# Designing a nanobody against an arginine transporter

Target, an arginine transporter from Alphaproteobacteria: MASCGGANRFESDPSAGRPTASGPISAACLASDRKARSPALCGCIQAVANQTLSGAEQRRAVGFYRDPHEAQEVRTSQRPADQRFWDAYKAYADRAERICA

Starting nanobody, numbered sequentially along the chain: EVQLLESGGGLVQPGGSLRLSCAASGFTVSDYTMSWVRQAPGKGPEWVSGISIVGFLKYYADSVKGRFTISRDNSKNTLYLQMNSLRAEDTAVYYCARVLVTRSGYTIDYRGQGTLVTVSS

Every structure and effect described here is predicted by computation, and none has been measured.

## The binding loops and the target's helices

What does R103T, in the binder's CDR3, do?

Result: Predicted affinity falls, and the starting design remains the incumbent, the best so far. Binder Arg103 rests against target His69, whereas the candidate cannot be placed reliably. Threonine may be too short to reach that histidine.

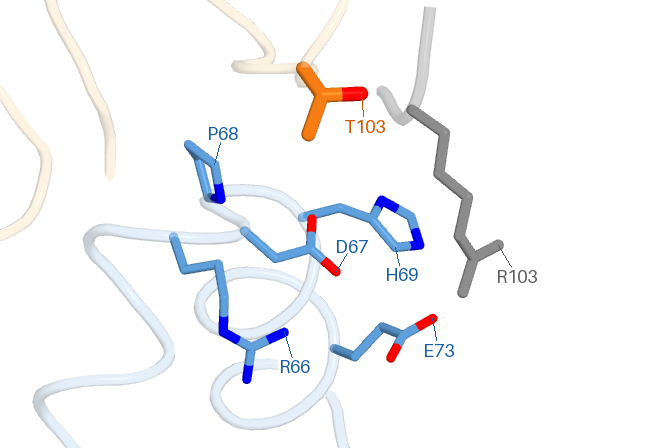
R103T overlaid on the earlier pose near target Asp67, His69 and Glu73, with the old side chain gray, the new one orange and target residues blue. Dashes in these pictures mark polar contacts in a single prediction; the text goes by what most predictions agree on, which may be fewer bonds.

How does Y32W, in CDR1, compare?

Result: Predicted affinity is about the same, so the incumbent stays. Binder Tyr32 both lies against target Arg75 and hydrogen-bonds to it. Tryptophan keeps only the packing, which suggests that a broad aromatic face can serve here without the hydrogen bond.

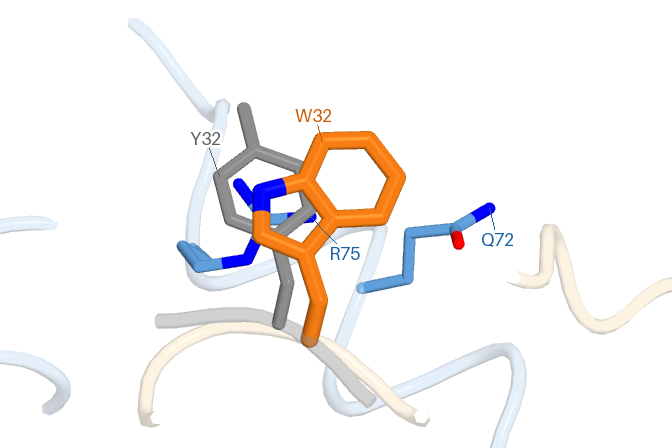
Y32W beside target Gln72 and Arg75.

What happens with F56R in CDR2 and L100I in CDR3 together?

Result: The candidate is a poorer predicted binder. In the incumbent, Phe56 meets target Ile45 and Ala96, and Leu100 meets target Gln72; the candidate has no dependable pose. A charge on that nonpolar patch is a plausible cost, but neither change is tested alone.

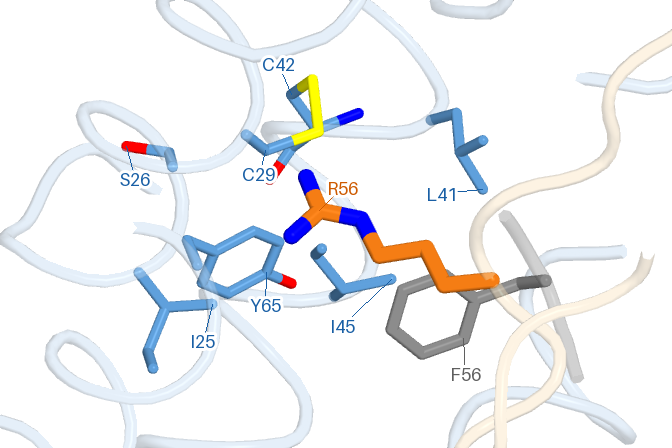
F56R overlaid on the earlier pose near target Leu41, Ile45 and Tyr65.

What is the effect of V101L, in CDR3?

Result: The calculation disfavors it. Binder Val101 sits against target Pro68 and makes a backbone hydrogen bond to target Gln72. With leucine the placement becomes uncertain, perhaps because a longer side chain prevents the close approach that this bond requires.

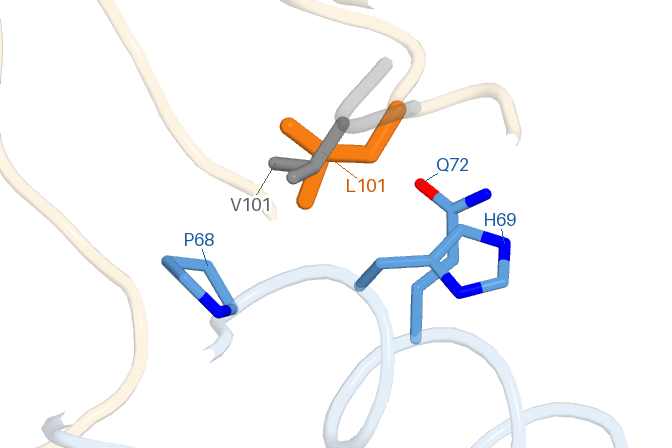
V101L with target Pro68, His69 and Gln72.

## CDR2 and its neighboring loops

How does G55H, in CDR2, fare?

Result: It comes out level in the prediction and is not kept. Binder Gly55 has no consistent partner, and histidine only grazes target Tyr65 and Tyr89. Binder Phe56 gains contact with target Leu41, without evident benefit.

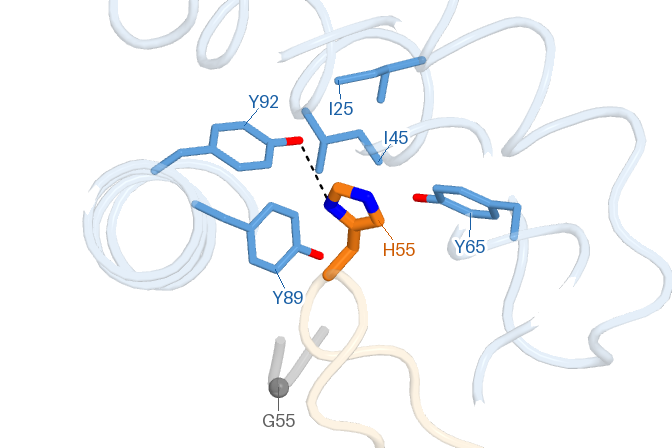
G55H near target Tyr65, Tyr89 and Tyr92, with the old binder overlaid on the new pose.

What follows from pairing S30G in CDR1 with K58I in CDR2?

Result: Predicted affinity decreases. Binder Ser30 only brushes target Lys90 and Asp94, as binder Lys58 does target Ala36, yet no convincing complex emerges once both are replaced. Such faint contacts do not explain the loss.

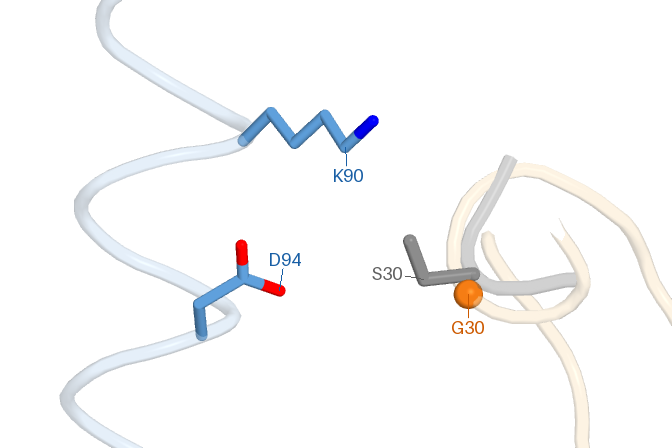
S30G overlaid on the earlier pose beside target Lys90 and Asp94.

What about I53P in CDR2 with V101I in CDR3?

Result: The pair comes out behind in the prediction. The incumbent sets Ile53 against target Trp86 and Val101 against target Pro68, while the candidate's position is unresolved. Proline could distort CDR2, or isoleucine could crowd CDR3; the two effects cannot be separated.

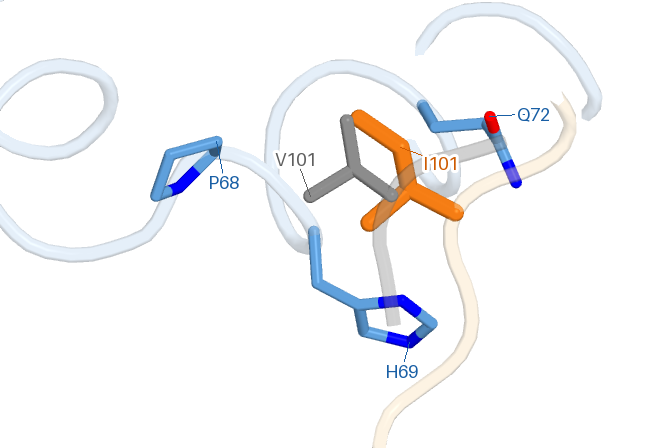
V101I with target Pro68, His69 and Gln72.

What does V99I, in CDR3, do?

Result: Predicted affinity holds steady, and the starting design is still the incumbent. Binder Val99 makes no lasting contact, and isoleucine scarcely reaches target Gln72. The added carbon seems to have little to engage.

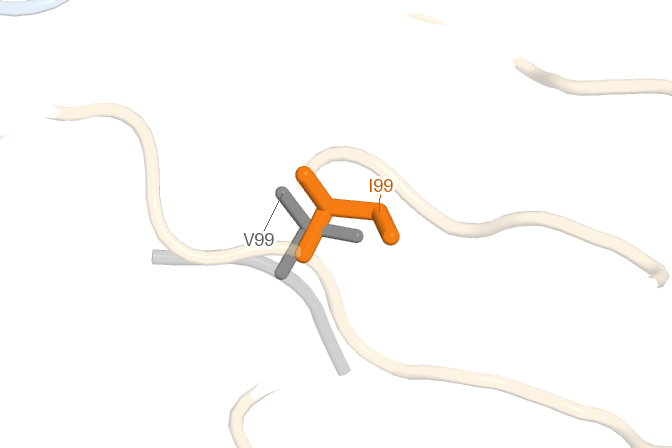
V99I, with no target residue close enough to draw.

How does G55R, in CDR2, compare?

Result: Predicted affinity rises sharply, and this candidate becomes the incumbent. Where glycine had no steady contact, binder Arg55 lies along target Tyr89 and Ala93, forms a backbone hydrogen bond with Tyr89, and makes salt bridges to target Asp94 and Glu97. Binder Ile53 also gains packing against target Ala71, Gln72 and Arg75. Arginine probably suits this helix because its hydrocarbon stem covers the surface while its positive tip reaches the acidic side chains.

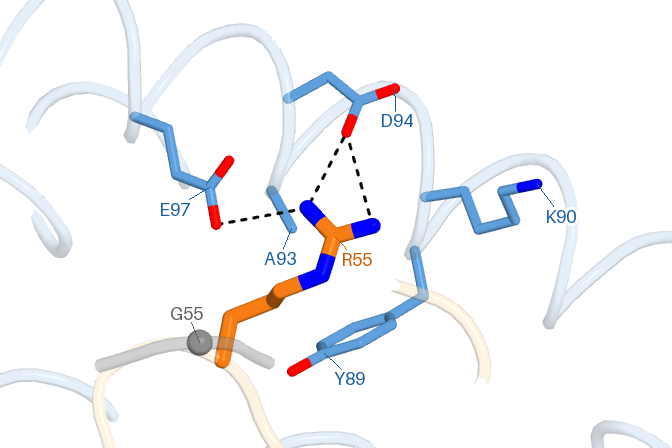
G55R near target Tyr89, Ala93, Asp94 and Glu97, with the old binder overlaid on the new pose.

What happens when CDR2 takes both R55Y and F56H?

Result: The candidate is a far poorer predicted binder. Binder Tyr55 leans on target Glu97 but forms no salt bridges. The incumbent's Phe56 contacts target Leu41, Ile45, Ala96 and Glu97, with a backbone hydrogen bond to target Arg37; histidine retains only Ile45. Binder Ser30 gains a hydrogen bond to target Lys90, but the lost charge pairing and packing together probably outweigh it.

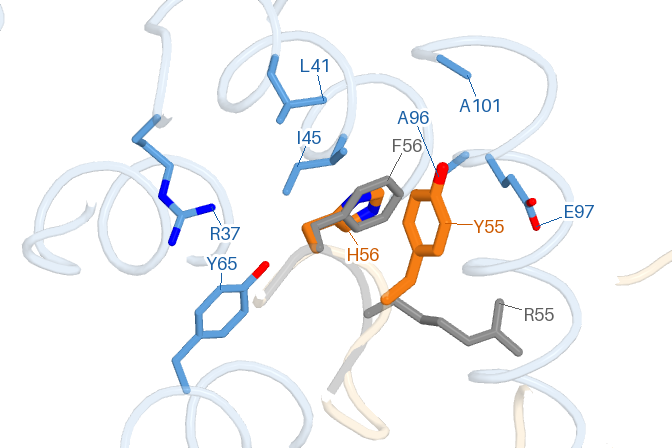
R55Y and F56H among target Arg37, Leu41, Ile45, Ala96 and Glu97.

How does R55L, at the same CDR2 site, fare?

Result: Predicted affinity decreases, so Arg55 stays. Leucine nestles among target Ile45, Tyr92, Ala93, Ala96 and Glu97, with backbone hydrogen bonds to target Tyr65 and Tyr89. However, the salt bridges disappear, and binder Asp31, Tyr32 and Ile53 each lose an interaction with target Arg75. Broader local packing apparently does not repay those losses.

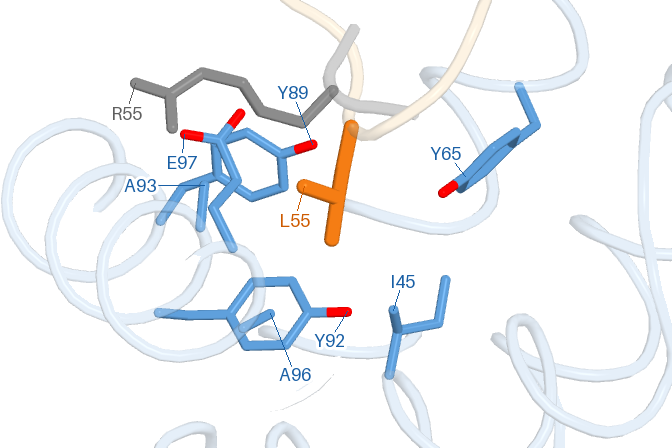
R55L among target Ile45, Tyr65, Tyr89, Tyr92 and Glu97.

## CDR1 and CDR3 along the helix from target Pro68 to Arg75

What is the effect of Y32Q, in CDR1?

Result: The calculation strongly disfavors it. Glutamine hardly touches target Arg75, which tyrosine held by packing and a hydrogen bond, and binder Phe56 loses its backbone bond to target Arg37. A flexible polar side chain appears to be no substitute for a ring.

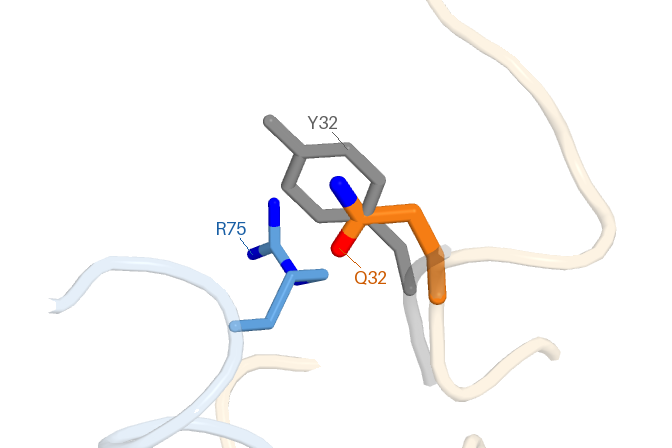
Y32Q beside target Arg75.

What about D31M, one position earlier in CDR1?

Result: Predicted affinity falls steeply. Binder Asp31 forms a salt bridge with target Lys90 and engages target Arg75 through packing and a backbone hydrogen bond. The methionine candidate finds no reliable fit, suggesting that a negative charge matters between these basic residues.

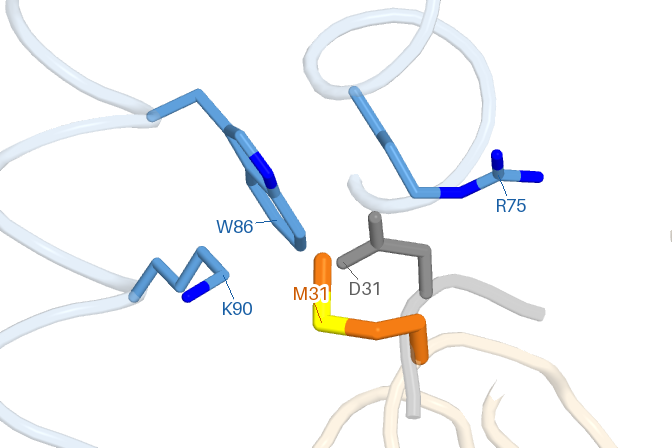
D31M with target Arg75, Trp86 and Lys90.

How do L100N and R103W, both in CDR3, fare together?

Result: They come out far behind in the prediction. In this incumbent, Leu100 only skims target Gln72, while Arg103 rests on target His69 and forms a salt bridge with target Asp67. The candidate's pose is uncertain. Replacing that charge with a bulky ring may be responsible, though R103W is not tested alone.

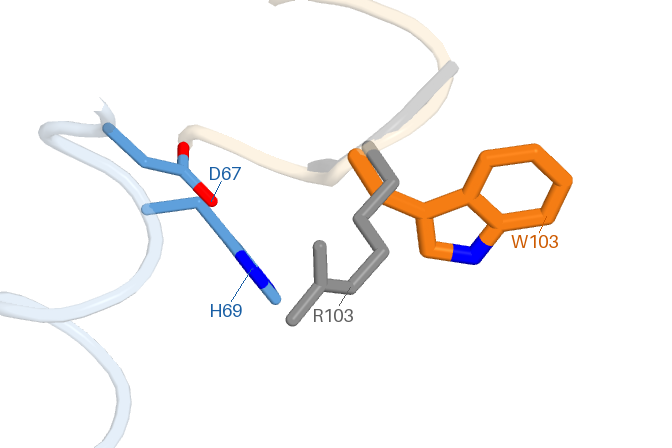
R103W beside target Asp67 and His69.

What does Y32I, in CDR1, do?

Result: It yields a poorer predicted binder, and the G55R design remains the incumbent. Tyrosine's packing and hydrogen bond with target Arg75 give way to glancing contact with target Gln72 and Arg75. Since tryptophan was tolerated in the starting design, a flat ring seems more useful here than nonpolar character alone.

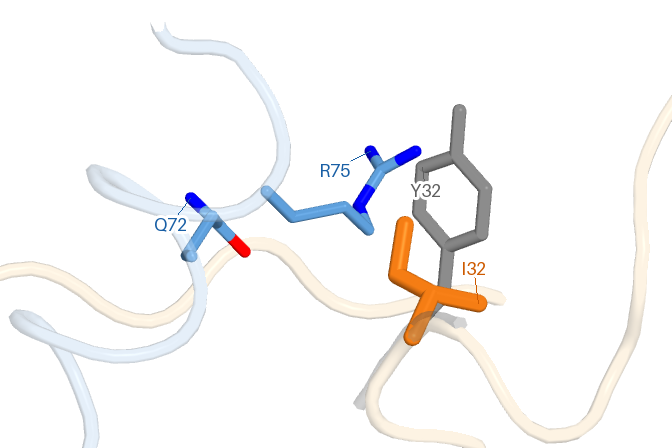
Y32I beside target Gln72 and Arg75.

## The three loops across the helical face

What follows from combining R55P in CDR2 with L100N in CDR3?

Result: Predicted affinity increases, and both changes enter the incumbent. Binder Pro55 gives up arginine's salt bridges and sits on target Ala93 and Ala96, while binder Asn100 turns a marginal contact with target Gln72 into a hydrogen bond. Binder Ser30 gains hydrogen bonds to target Lys90. Binder Ile53 trades target Gln72 and Arg75 for Phe64, and binder Val54 leaves target Pro68.

Proline may stiffen CDR2 in a shape that fits the small alanines, and asparagine's amide is a natural partner for glutamine. Neither change can take the credit alone.

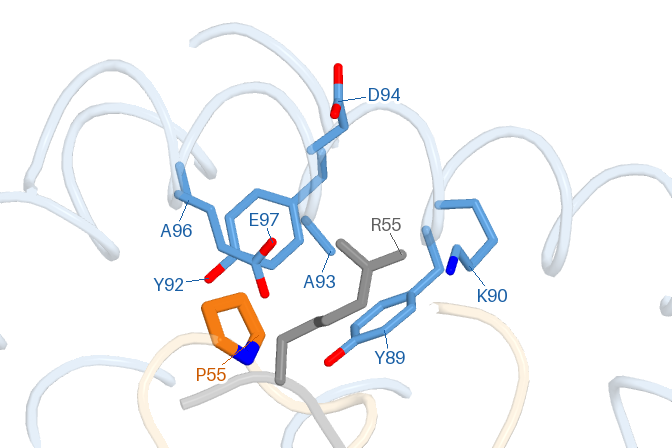
R55P near target Tyr89, Ala93, Asp94, Ala96 and Glu97.

What happens with I53D in CDR2 and V101S in CDR3?

Result: The pair is heavily disfavored by the calculation. Binder Ile53 fits among target Phe64, Ala71, Trp86 and Tyr89, and binder Val101 covers target Pro68 and His69. With both made polar, no trustworthy pose remains. Burying aspartate's charge among aromatic rings is probably costly, and serine may also weaken the packing.

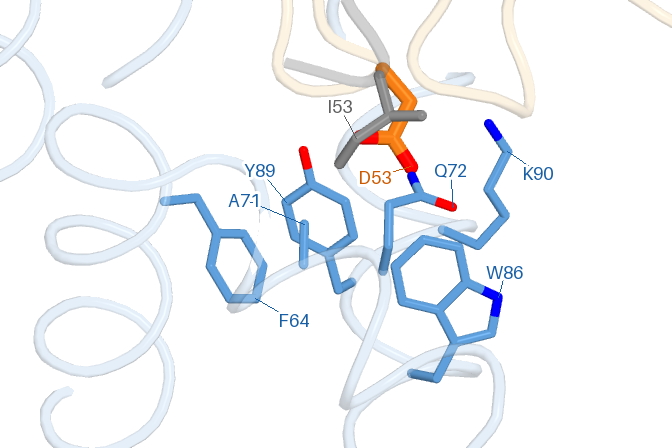
I53D among target Phe64, Ala71, Trp86 and Tyr89.

How does Y32K in CDR1 with R103K in CDR3 compare?

Result: Predicted affinity falls a long way. Binder Tyr32 and Arg103 engage target Arg75 and His69 respectively, but the candidate cannot be positioned with confidence. Binder Lys32 removes the ring and may repel target Arg75; the share due to R103K is unknown.

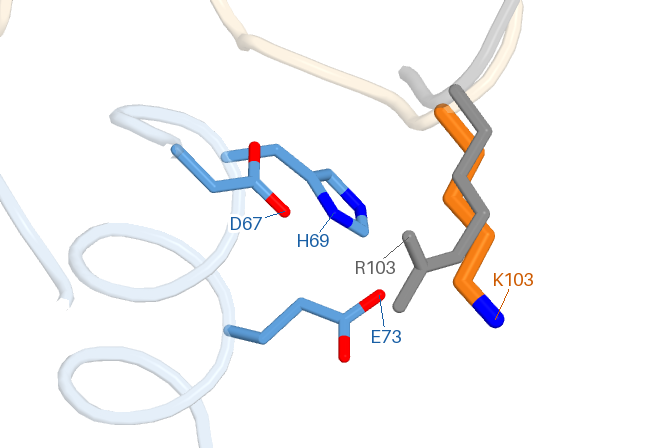
R103K near target Asp67, His69 and Glu73.

What is the effect of I53Y, in CDR2?

Result: It comes out behind in the prediction, and the incumbent stays. Tyrosine keeps contact with target Phe64 and Ala71 and hydrogen-bonds to the backbone of target Pro68, but loses isoleucine's packing against target Trp86 and Tyr89. Binder Phe56 also loses its backbone bond to target Arg37. The ring may be too large to sit as isoleucine does.

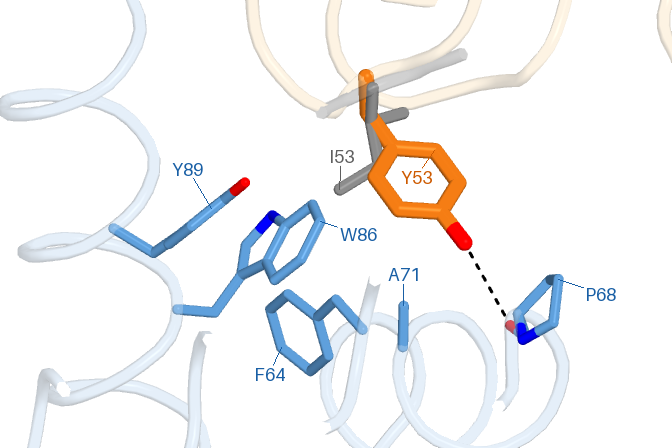
I53Y among target Phe64, Pro68, Ala71, Trp86 and Tyr89.

## The whole interface

The best design overall carries G55P and L100N relative to the start. It is a far better predicted binder than the starting nanobody, with moderate confidence in its modelled interface.

Final sequence: EVQLLESGGGLVQPGGSLRLSCAASGFTVSDYTMSWVRQAPGKGPEWVSGISIVPFLKYYADSVKGRFTISRDNSKNTLYLQMNSLRAEDTAVYYCARVNVTRSGYTIDYRGQGTLVTVSS

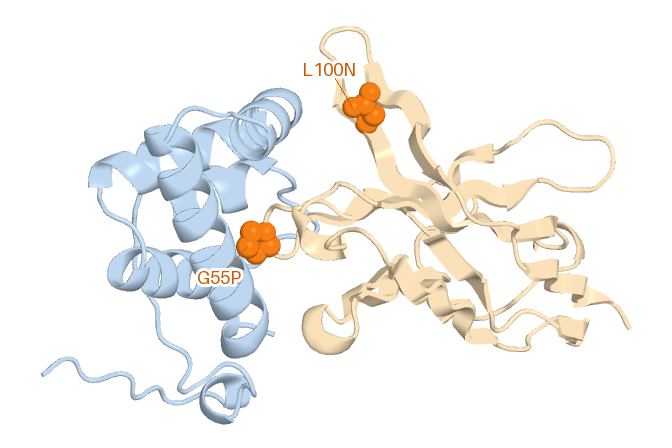
The final complex, with the target pale blue, the binder pale orange and the side chains from G55P and L100N as orange spheres.

In CDR1, the predictions favor acidic Asp31 between target Arg75 and Lys90, and an aromatic ring at binder position 32 against that arginine. Binder Ser30 adds hydrogen bonds to the lysine.

In CDR2, they favor nonpolar packing: binder Ile53 among target Phe64, Ala71, Trp86 and Tyr89, binder Val54 on target Phe64 and Tyr65, and binder Phe56 around target Leu41, Ile45 and Ala96. Position 55 can use arginine to reach target Asp94 and Glu97, although proline combined with binder Asn100 is favored further. Framework Arg72 and Asn74, never varied, make polar contacts with target Glu97.

In CDR3, the favored design has Asn100 bonding to target Gln72, compact Val101 against target Pro68, and long Arg103 against target His69.

The predictions argue against removing the binder's charge at 31 or ring at 32, enlarging 53 or 101, and shortening 103. Charged side chains at 53 and 56 also look unfavorable, though that evidence comes only from paired changes.